Client: The target is the endonuclease domain of the replication-associated protein (Rep) from Mungbean yellow mosaic virus: AINAKNYFLTYPRCPLTKEDVLEQLLALSTPVNKKFIRVCRELHEDGEPHLHVLLQFEGKLQTKNERFFDLVSPTRSTHYHPNIQAAKSASDVKSYMDKDGDVLDHGSF

The starting antibody Fv, numbered sequentially along each chain, is: VH: QVQLVQSGAEVKKPGASVKVSCKAFGYPFTGYDIHWVRQAPGQGLEWVGWIKPDDGKTNYAQKFQGRVTMTRDTSISTAYMELSRLRSDDTAVYYCARAYPNSSLLNIWGQGTMVTVSS VL: DIQMTQSPSSVSASVGDRVTIACRASESKNVQVNWYQQRPGKAPQLLIYANSHLRSGVPSRFSGSGSGTDFTLTINSLQPEDFATYYCQQSKNQPATFGGGTKLEIK

Predicted complex (target, then binder):
Amino acid sequence: AINAKNYFLTYPRCPLTKEDVLEQLLALSTPVNKKFIRVCRELHEDGEPHLHVLLQFEGKLQTKNERFFDLVSPTRSTHYHPNIQAAKSASDVKSYMDKDGDVLDHGSF
Amino acid sequence: QVQLVQSGAEVKKPGASVKVSCKAFGYPFTGYDIHWVRQAPGQGLEWVGWIKPDDGKTNYAQKFQGRVTMTRDTSISTAYMELSRLRSDDTAVYYCARAYPNSSLLNIWGQGTMVTVSS
Amino acid sequence: DIQMTQSPSSVSASVGDRVTIACRASESKNVQVNWYQQRPGKAPQLLIYANSHLRSGVPSRFSGSGSGTDFTLTINSLQPEDFATYYCQQSKNQPATFGGGTKLEIK
């Protein structure tokens, strides 16, 4: 289990739009308020879309369910399971995600 | 098109049971949670509980614990809510609604099923 | 359980008016609110989620705001089709409790 304020999520080969991703993450019932979310979409070297998410809470969130951040497809039975990391430097991660310019933000950092 | 279609109206006597169905169309049934919400005539919305169609796990409001059973049949993309030992104050429209996993955001609603309990 | 207190219970307004509906949570933090519209004889429909985000297809005259314990739904330039009952819902914890509803009547 991870117990952190800042999460960096990577969804490989995930064709969801940034808007779909943000909606699902905002819909999650969390015991701590979500402060800031940045969704970044990029094409990986294999040509497949990947999604990266910086998810910042107002306090530490302990995740008990490995699939808590899984995203669902609106049309297929596919679930998109992310690589989940505590962000060592939220500001560095945020700045890194700015580079491609294909981002969608929620809240205030 | 994404929709939830519920079974028809029911009239029951006190002490009986009712089982309402909710069939999902146009989306992957097992990927989303199904919540049940009821509304007595002229009253507000009351949450009854949810079922996760993937594994069949349920969570019921305390008020209904012991009287409600939620099930599903994934082969026909259908969720069920059974309420037993009916009383007149169970008279309500019962709605099923879809939510993302681990969410109470009810983004698609069935048309409702009127259950009338009268002696 | 988190209680949601909605006010007013009913309101009458004219087409073109600005209407504000309030919803207050019994706990002071970590509350996230969704708003639903229910037209007479119909199922509720999602309008706003996560306090302030409009569902796709919802007219921009609807807006949501608030934090802590106090949340509002605002309808700018009220239209005849906005005649309905509006419900807030907290989605932090289960049970997902609803406010008592606000019936909006258009004069």
């Amino acid at each position: 289990a991870i117990n952190a304020k800042n999460y960096f999520l990577t969804y490989p080969r995930c064709p969801l739009t940034k808007e779909d991703v943000l909606e699902q993450l905002l819909a999650l019932s969390t015991p701590v308020n979500k402060k800031f979310i940045r969704v970044c979409r990029e094409l990986h070297e294999d040509g497949e879309p990947h999604l990266h998410v910086l998810l910042q809470f107002e306090g530490k969130l302990q995740t008990k369910n490995e699939r808590f951040f899984d995203l669902v497809s609106p049309t297929r039975s596919t679930h998109y399971h992310p690589n989940i990391q505590a962000a060592k430097s939220a500001s560095d991660v945020k700045s890194y995600m700015d580079k491609d310019g294909d981002v969608l933000d929620h809240g205030s950092f | 098109q994404v929709q939830l279609v519920q079974s028809g109206a029911e009239v029951k006597k006190p002490g009986a049971s009712v089982k309402v169905s909710c069939k999902a169309f146009g989306y992957p049934f097992t990927g989303y949670d199904i919540h049940w919400v009821r509304q007595a005539p002229g009253q507000g919305l009351e949450w009854v509980g949810w079922i996760k169609p993937d594994d069949g796990k349920t969570n019921y409001a305390q008020k209904f614990q012991g009287r409600v059973t939620m099930t599903r049949d994934t082969s026909i993309s259908t969720a069920y809510m059974e309420l037993s030992r009916l009383r007149s104050d169970d008279t309500a429209v019962y709605y099923c609604a879809r939510a993302y996993p681990n969410s109470s955001l009810l983004n698609i609603w069935g048309q409702g099923t009127m259950v009338t309990v009268s002696s | 359980d988190i209680q949601m207190t909605q006010s007013p219970s009913s309101v009458s307004a004219s087409v073109g008016d600005r209407v504000t509906i309030a919803c207050r949570a019994s706990e002071s933090k970590n509350v996230q609110v969704n708003w639903y519209q229910q037209r007479p004889g119909k199922a509720p429909q999602l309008l706003i989620y996560a306090n302030s985000h409009l569902r796709s297809g919802v007219p921009s005259r609807f807006s949501g705001s608030g934090s802590g314990t106090d949340f509002t739904l605002t309808i700018n330039s009220l239209q005849p089709e906005d005649f309905a009952t509006y419900y807030c819902q907290q989605s932090k914890n289960q049970p997902a409790t609803f406010g008592g509803g606000t019936k909006l009547e258009i004069k």

Consultant: Every structure and outcome here is computed by a prediction model, and none comes from measurement.

Client: The first step is heavy-chain S103->L / light-chain V31->L. What happens?

Consultant: S103 rests against target A27 and hydrogen-bonds to its backbone, while V31 grazes target N33. The pair is expected to hurt badly. No reliable binding pose emerges, so there are no new contacts to interpret. Leucine may be too bulky for the serine's place, but either edit could be responsible.

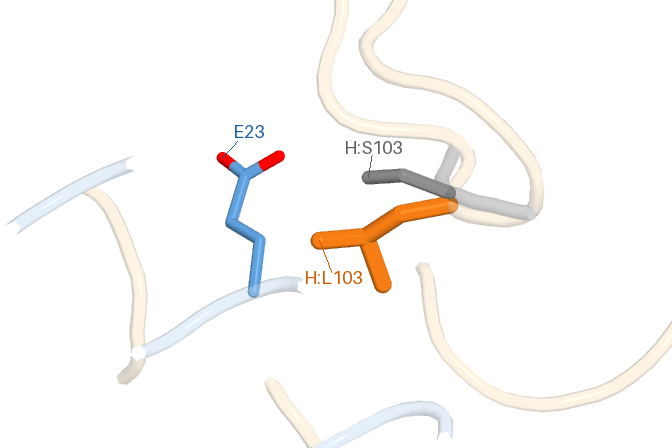
Heavy-chain S103->L near target E23, with the old binder overlaid on the new pose, the old side chain gray, the new one orange and target residues blue. Dashes in these pictures mark polar contacts in a single prediction; the text follows the consensus of the predictions, so the two can differ.

Client: What about heavy-chain G26->M / P28->E?

Consultant: G26 skims target P74, and P28 lies against target P74, T75 and R76. Predicted affinity falls sharply. M26 only brushes target T75, E28 shifts to target R76 and S77, and heavy-chain P101 loses target V72. A few contacts form elsewhere, but replacing both a glycine and a proline may disturb the shape of CDR-H1.

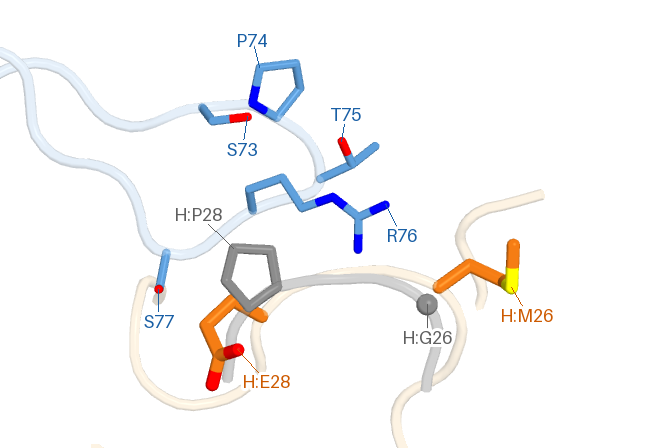
Heavy-chain G26->M / P28->E beside target S73 through S77.

Client: And heavy-chain Y32->F alone?

Consultant: Y32 contacts target V72 and hydrogen-bonds to the backbone of target S73. The edit comes out behind in the prediction. Phenylalanine keeps the V72 contact but has no hydroxyl for the bond, which probably accounts for the loss.

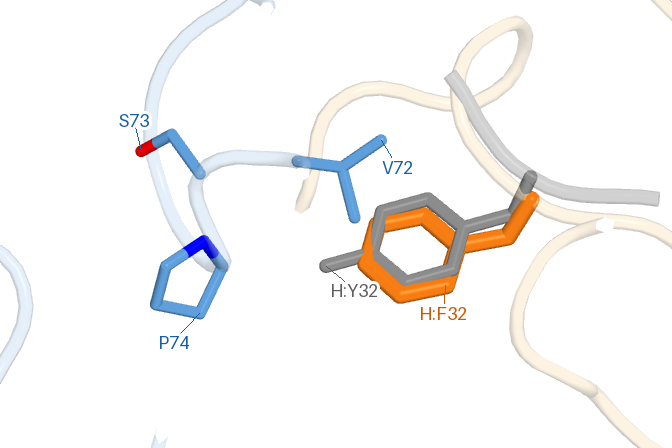
Heavy-chain Y32->F with target V72, S73 and P74.

Client: How does light-chain H53->Y fare?

Consultant: H53, in CDR-L2, touches target L26 and H106 and hydrogen-bonds to the latter. Predicted affinity rises, and this design replaces the starting one as the incumbent. Tyrosine keeps the same partners, while light-chain Y49 slips off target L26, so the contacts do not explain the gain.

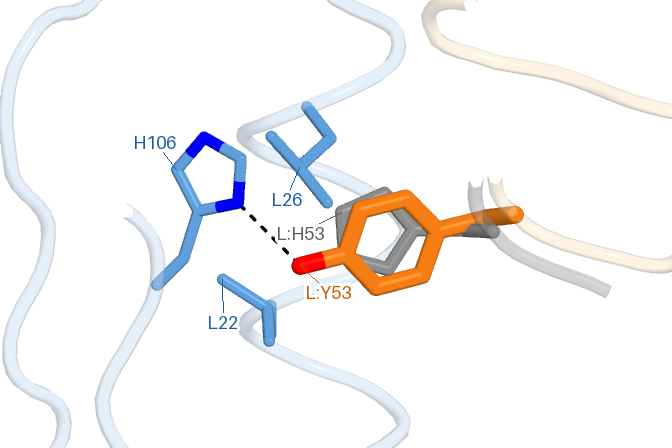
Light-chain H53->Y with target L22, L26 and H106.

Client: With that tyrosine in place, what does heavy-chain Y32->F do?

Consultant: Y32 still sits on target V72 and bonds to the target's S73 backbone. The edit is again expected to reduce affinity. The ring stays on V72, but the bond disappears, along with contacts from heavy-chain Y100 to target A27 and light-chain K92 to target P31. A loss in both backgrounds strengthens the case for the hydroxyl.

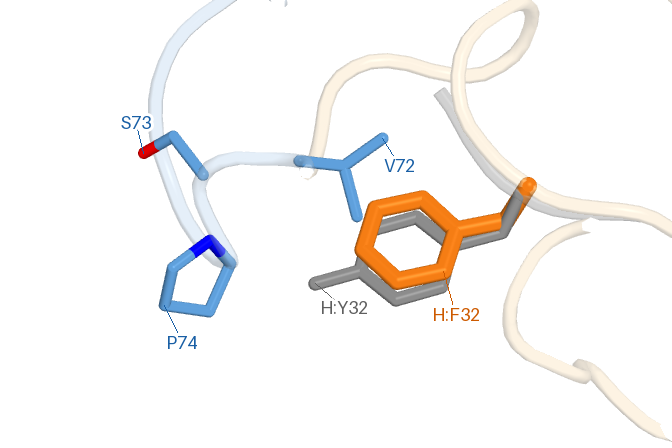
Heavy-chain Y32->F beside target V72, S73 and P74.

Client: Next is heavy-chain G31->V / light-chain Q32->L.

Consultant: G31 lightly touches target V72 and H79, and Q32 hydrogen-bonds to the backbone of target L26. Predicted affinity is about unchanged, so the incumbent stays. The valine settles against target V72, S77 and H79, while the leucine trades the bond for nonpolar contact with L26. Other contacts come and go, and gains may offset losses.

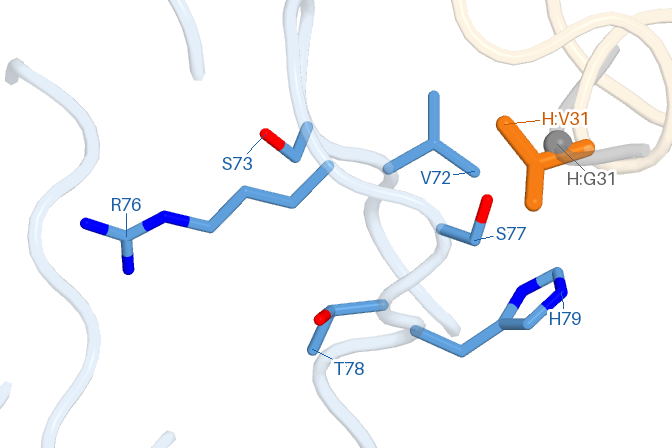
Heavy-chain G31->V with target V72, S73 and R76 through H79.

Client: What follows from heavy-chain S103->I / light-chain S91->H?

Consultant: S103 bonds to the backbone of target A27, and the backbone of S91 bonds to target S29. Predicted affinity decreases steeply, and the model cannot place the antibody with confidence. Both steps that put a larger, nonpolar residue at heavy-chain 103 end this way, suggesting a need for something small and polar, though neither isolates that edit.

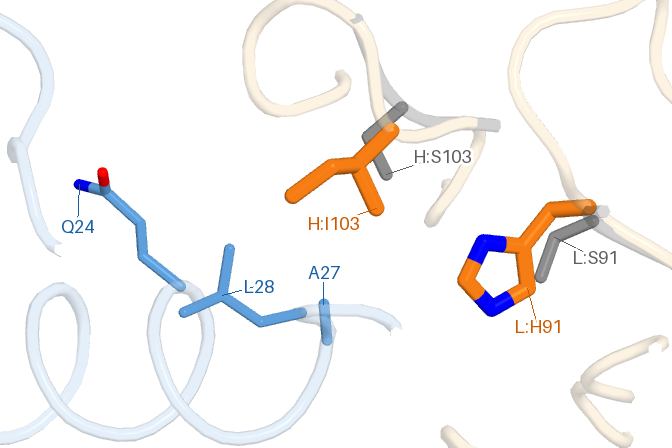
Heavy-chain S103->I / light-chain S91->H near target Q24, A27 and L28, with the old binder overlaid on the new pose.

Client: And light-chain N30->D / K92->R?

Consultant: N30 touches and hydrogen-bonds to target N33. K92 leans on target P31 and shares a backbone-to-backbone bond with target T30. The pair comes out slightly ahead in the prediction and is carried forward. D30 keeps a bond to N33, though no longer through its own backbone. R92 stays against P31 and bonds to that residue's backbone instead of T30. Arginine may suit this target loop better, but the small gain cannot be assigned to either edit.

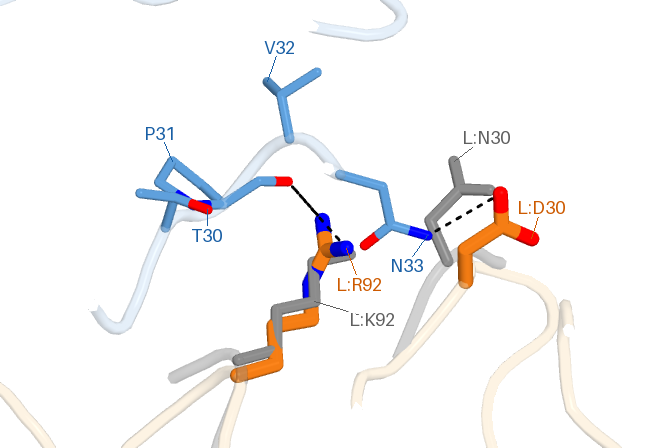
Light-chain N30->D / K92->R along target T30, P31, V32 and N33.

Client: What does light-chain D30->Q / Y53->I bring?

Consultant: D30 bonds to target N33, while Y53 here meets target L22 and L26 and bonds to target H106. Predicted affinity holds about level, and neither edit is kept. Q30 reaches the N33 backbone, and I53 contacts L26 and H106 without a hydrogen bond. That bond may be dispensable, or new ones from light-chain Q32 to target L28 and K34 may compensate.

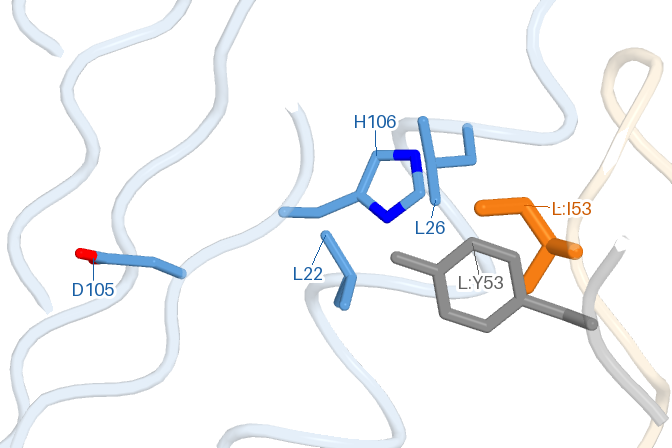
Light-chain Y53->I with target L22, L26, D105 and H106.

Client: How about heavy-chain G31->S / N102->Y?

Consultant: G31 just reaches target V72 and H79. N102, in CDR-H3, touches target F68 and pairs backbone to backbone with target S29. This step is expected to enhance affinity, and both edits join the incumbent. S31 now rests on V72, while Y102 keeps the asparagine's contacts and adds a hydrogen bond to target N65. An aromatic ring beside F68 is a plausible benefit, but the serine's closer fit could also contribute.

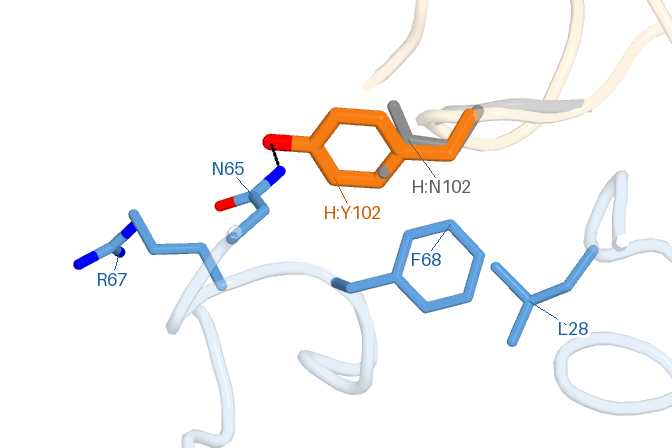
Heavy-chain N102->Y with target L28, N65, R67 and F68.

Client: What happens with heavy-chain Y102->F?

Consultant: Y102 lies against target F68 and bonds to target N65 and S29. The edit comes out about even in the prediction, so tyrosine stays. Phenylalanine retains the F68 contact and the backbone bond to S29, and touches N65 without bonding. This hydroxyl therefore seems to matter little, unlike the one on heavy-chain Y32.

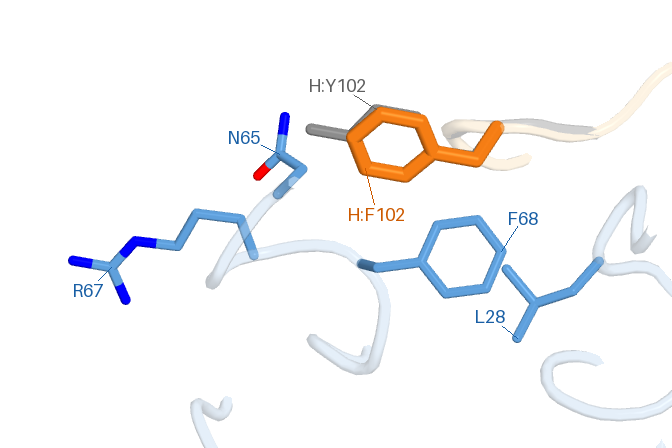
Heavy-chain Y102->F with target L28, N65, R67 and F68.

Client: And heavy-chain D33->N / light-chain N51->A?

Consultant: Neither original residue makes lasting contact with the target. Predicted affinity scarcely moves, and the incumbent stands. The replacements also lack consistent contact, which probably explains the indifference. Elsewhere, heavy-chain Y102 gains a bond to target S29 and light-chain Q32 loses its bond to target L26.

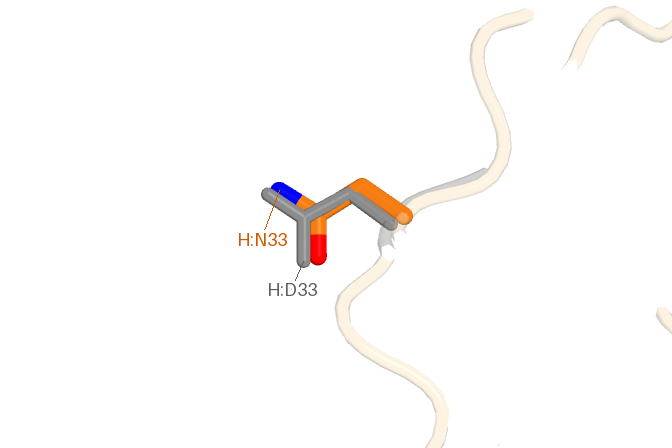
Heavy-chain D33->N, with no target residue near enough to draw.

Client: How does heavy-chain L105->W do?

Consultant: L105 sits against A27 on the target's helix. The edit is expected to hurt and is dropped. Tryptophan spreads over target E23, L26 and A27, and heavy-chain D54 gains a salt bridge to target R67, but light-chain A50 loses target L26. The large ring may crowd the place where both chains meet the helix, so added contact need not mean a better fit.

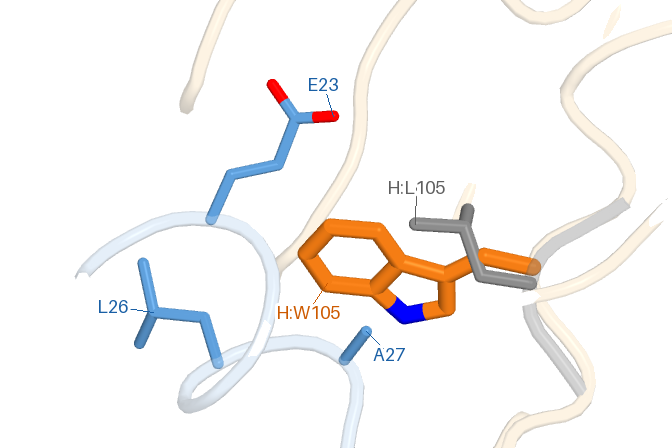
Heavy-chain L105->W with target E23, L26 and A27.

Client: What about light-chain Y53->Q / S91->T?

Consultant: Y53 contacts target L26 and H106, bonding to the latter, and the S91 backbone bonds to target S29. Predicted affinity stays much the same, leaving the incumbent in place. Q53 keeps both neighbors without the bond, and T91 preserves the link to S29, as a backbone interaction can. New bonds from heavy-chain S104 to target S29 and light-chain Q32 to target L28 may balance any loss.

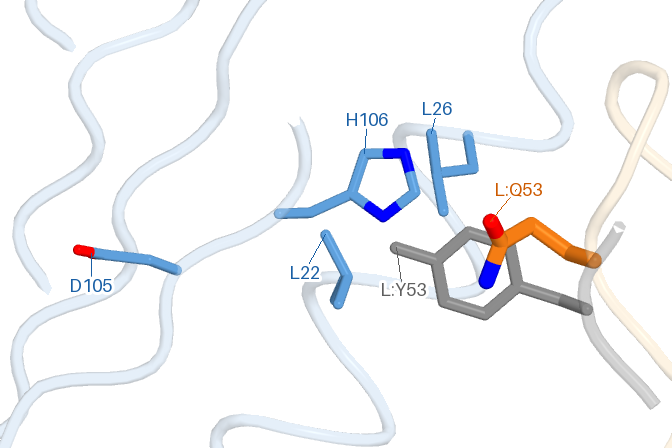
Light-chain Y53->Q with target L22, L26, D105 and H106.

Client: Which design is best overall?

Consultant: The incumbent, carrying heavy-chain G31->S / N102->Y and light-chain N30->D / H53->Y / K92->R. It comes out far ahead of the start in the prediction, with a confidently modelled interface. Its sequence is: VH: QVQLVQSGAEVKKPGASVKVSCKAFGYPFTSYDIHWVRQAPGQGLEWVGWIKPDDGKTNYAQKFQGRVTMTRDTSISTAYMELSRLRSDDTAVYYCARAYPYSSLLNIWGQGTMVTVSS VL: DIQMTQSPSSVSASVGDRVTIACRASESKDVQVNWYQQRPGKAPQLLIYANSYLRSGVPSRFSGSGSGTDFTLTINSLQPEDFATYYCQQSRNQPATFGGGTKLEIK

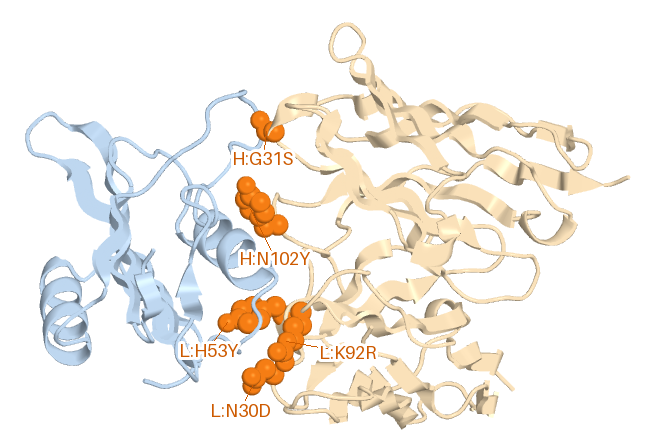
The whole final complex, with the target pale blue, the binder pale orange and side chains that differ from the start as orange spheres.

Client: So what does this target want from a binder?

Consultant: The predictions favor a close fit around the target helix at E23 to A27, supplied by heavy-chain Y100, S103 and L105 and light-chain Q32, Y49, A50 and Y53. At light-chain 53, tyrosine is preferred to histidine, although isoleucine and glutamine hold level in paired edits.

Along target V72 to R76, they favor heavy-chain Y32 with its hydroxyl, supported by heavy-chain P28, S31 and P101. Beside target F68, either tyrosine or phenylalanine serves at heavy-chain 102. The backbones of that residue and light-chain 91 hold target S29, while light-chain D30 and R92 together offer a slight predicted advantage at target N33 and P31.

The predictions argue against phenylalanine at heavy-chain 32, tryptophan at heavy-chain 105 and heavy-chain G26->M / P28->E. On the evidence of paired edits, they also favor keeping heavy-chain 103 small and polar.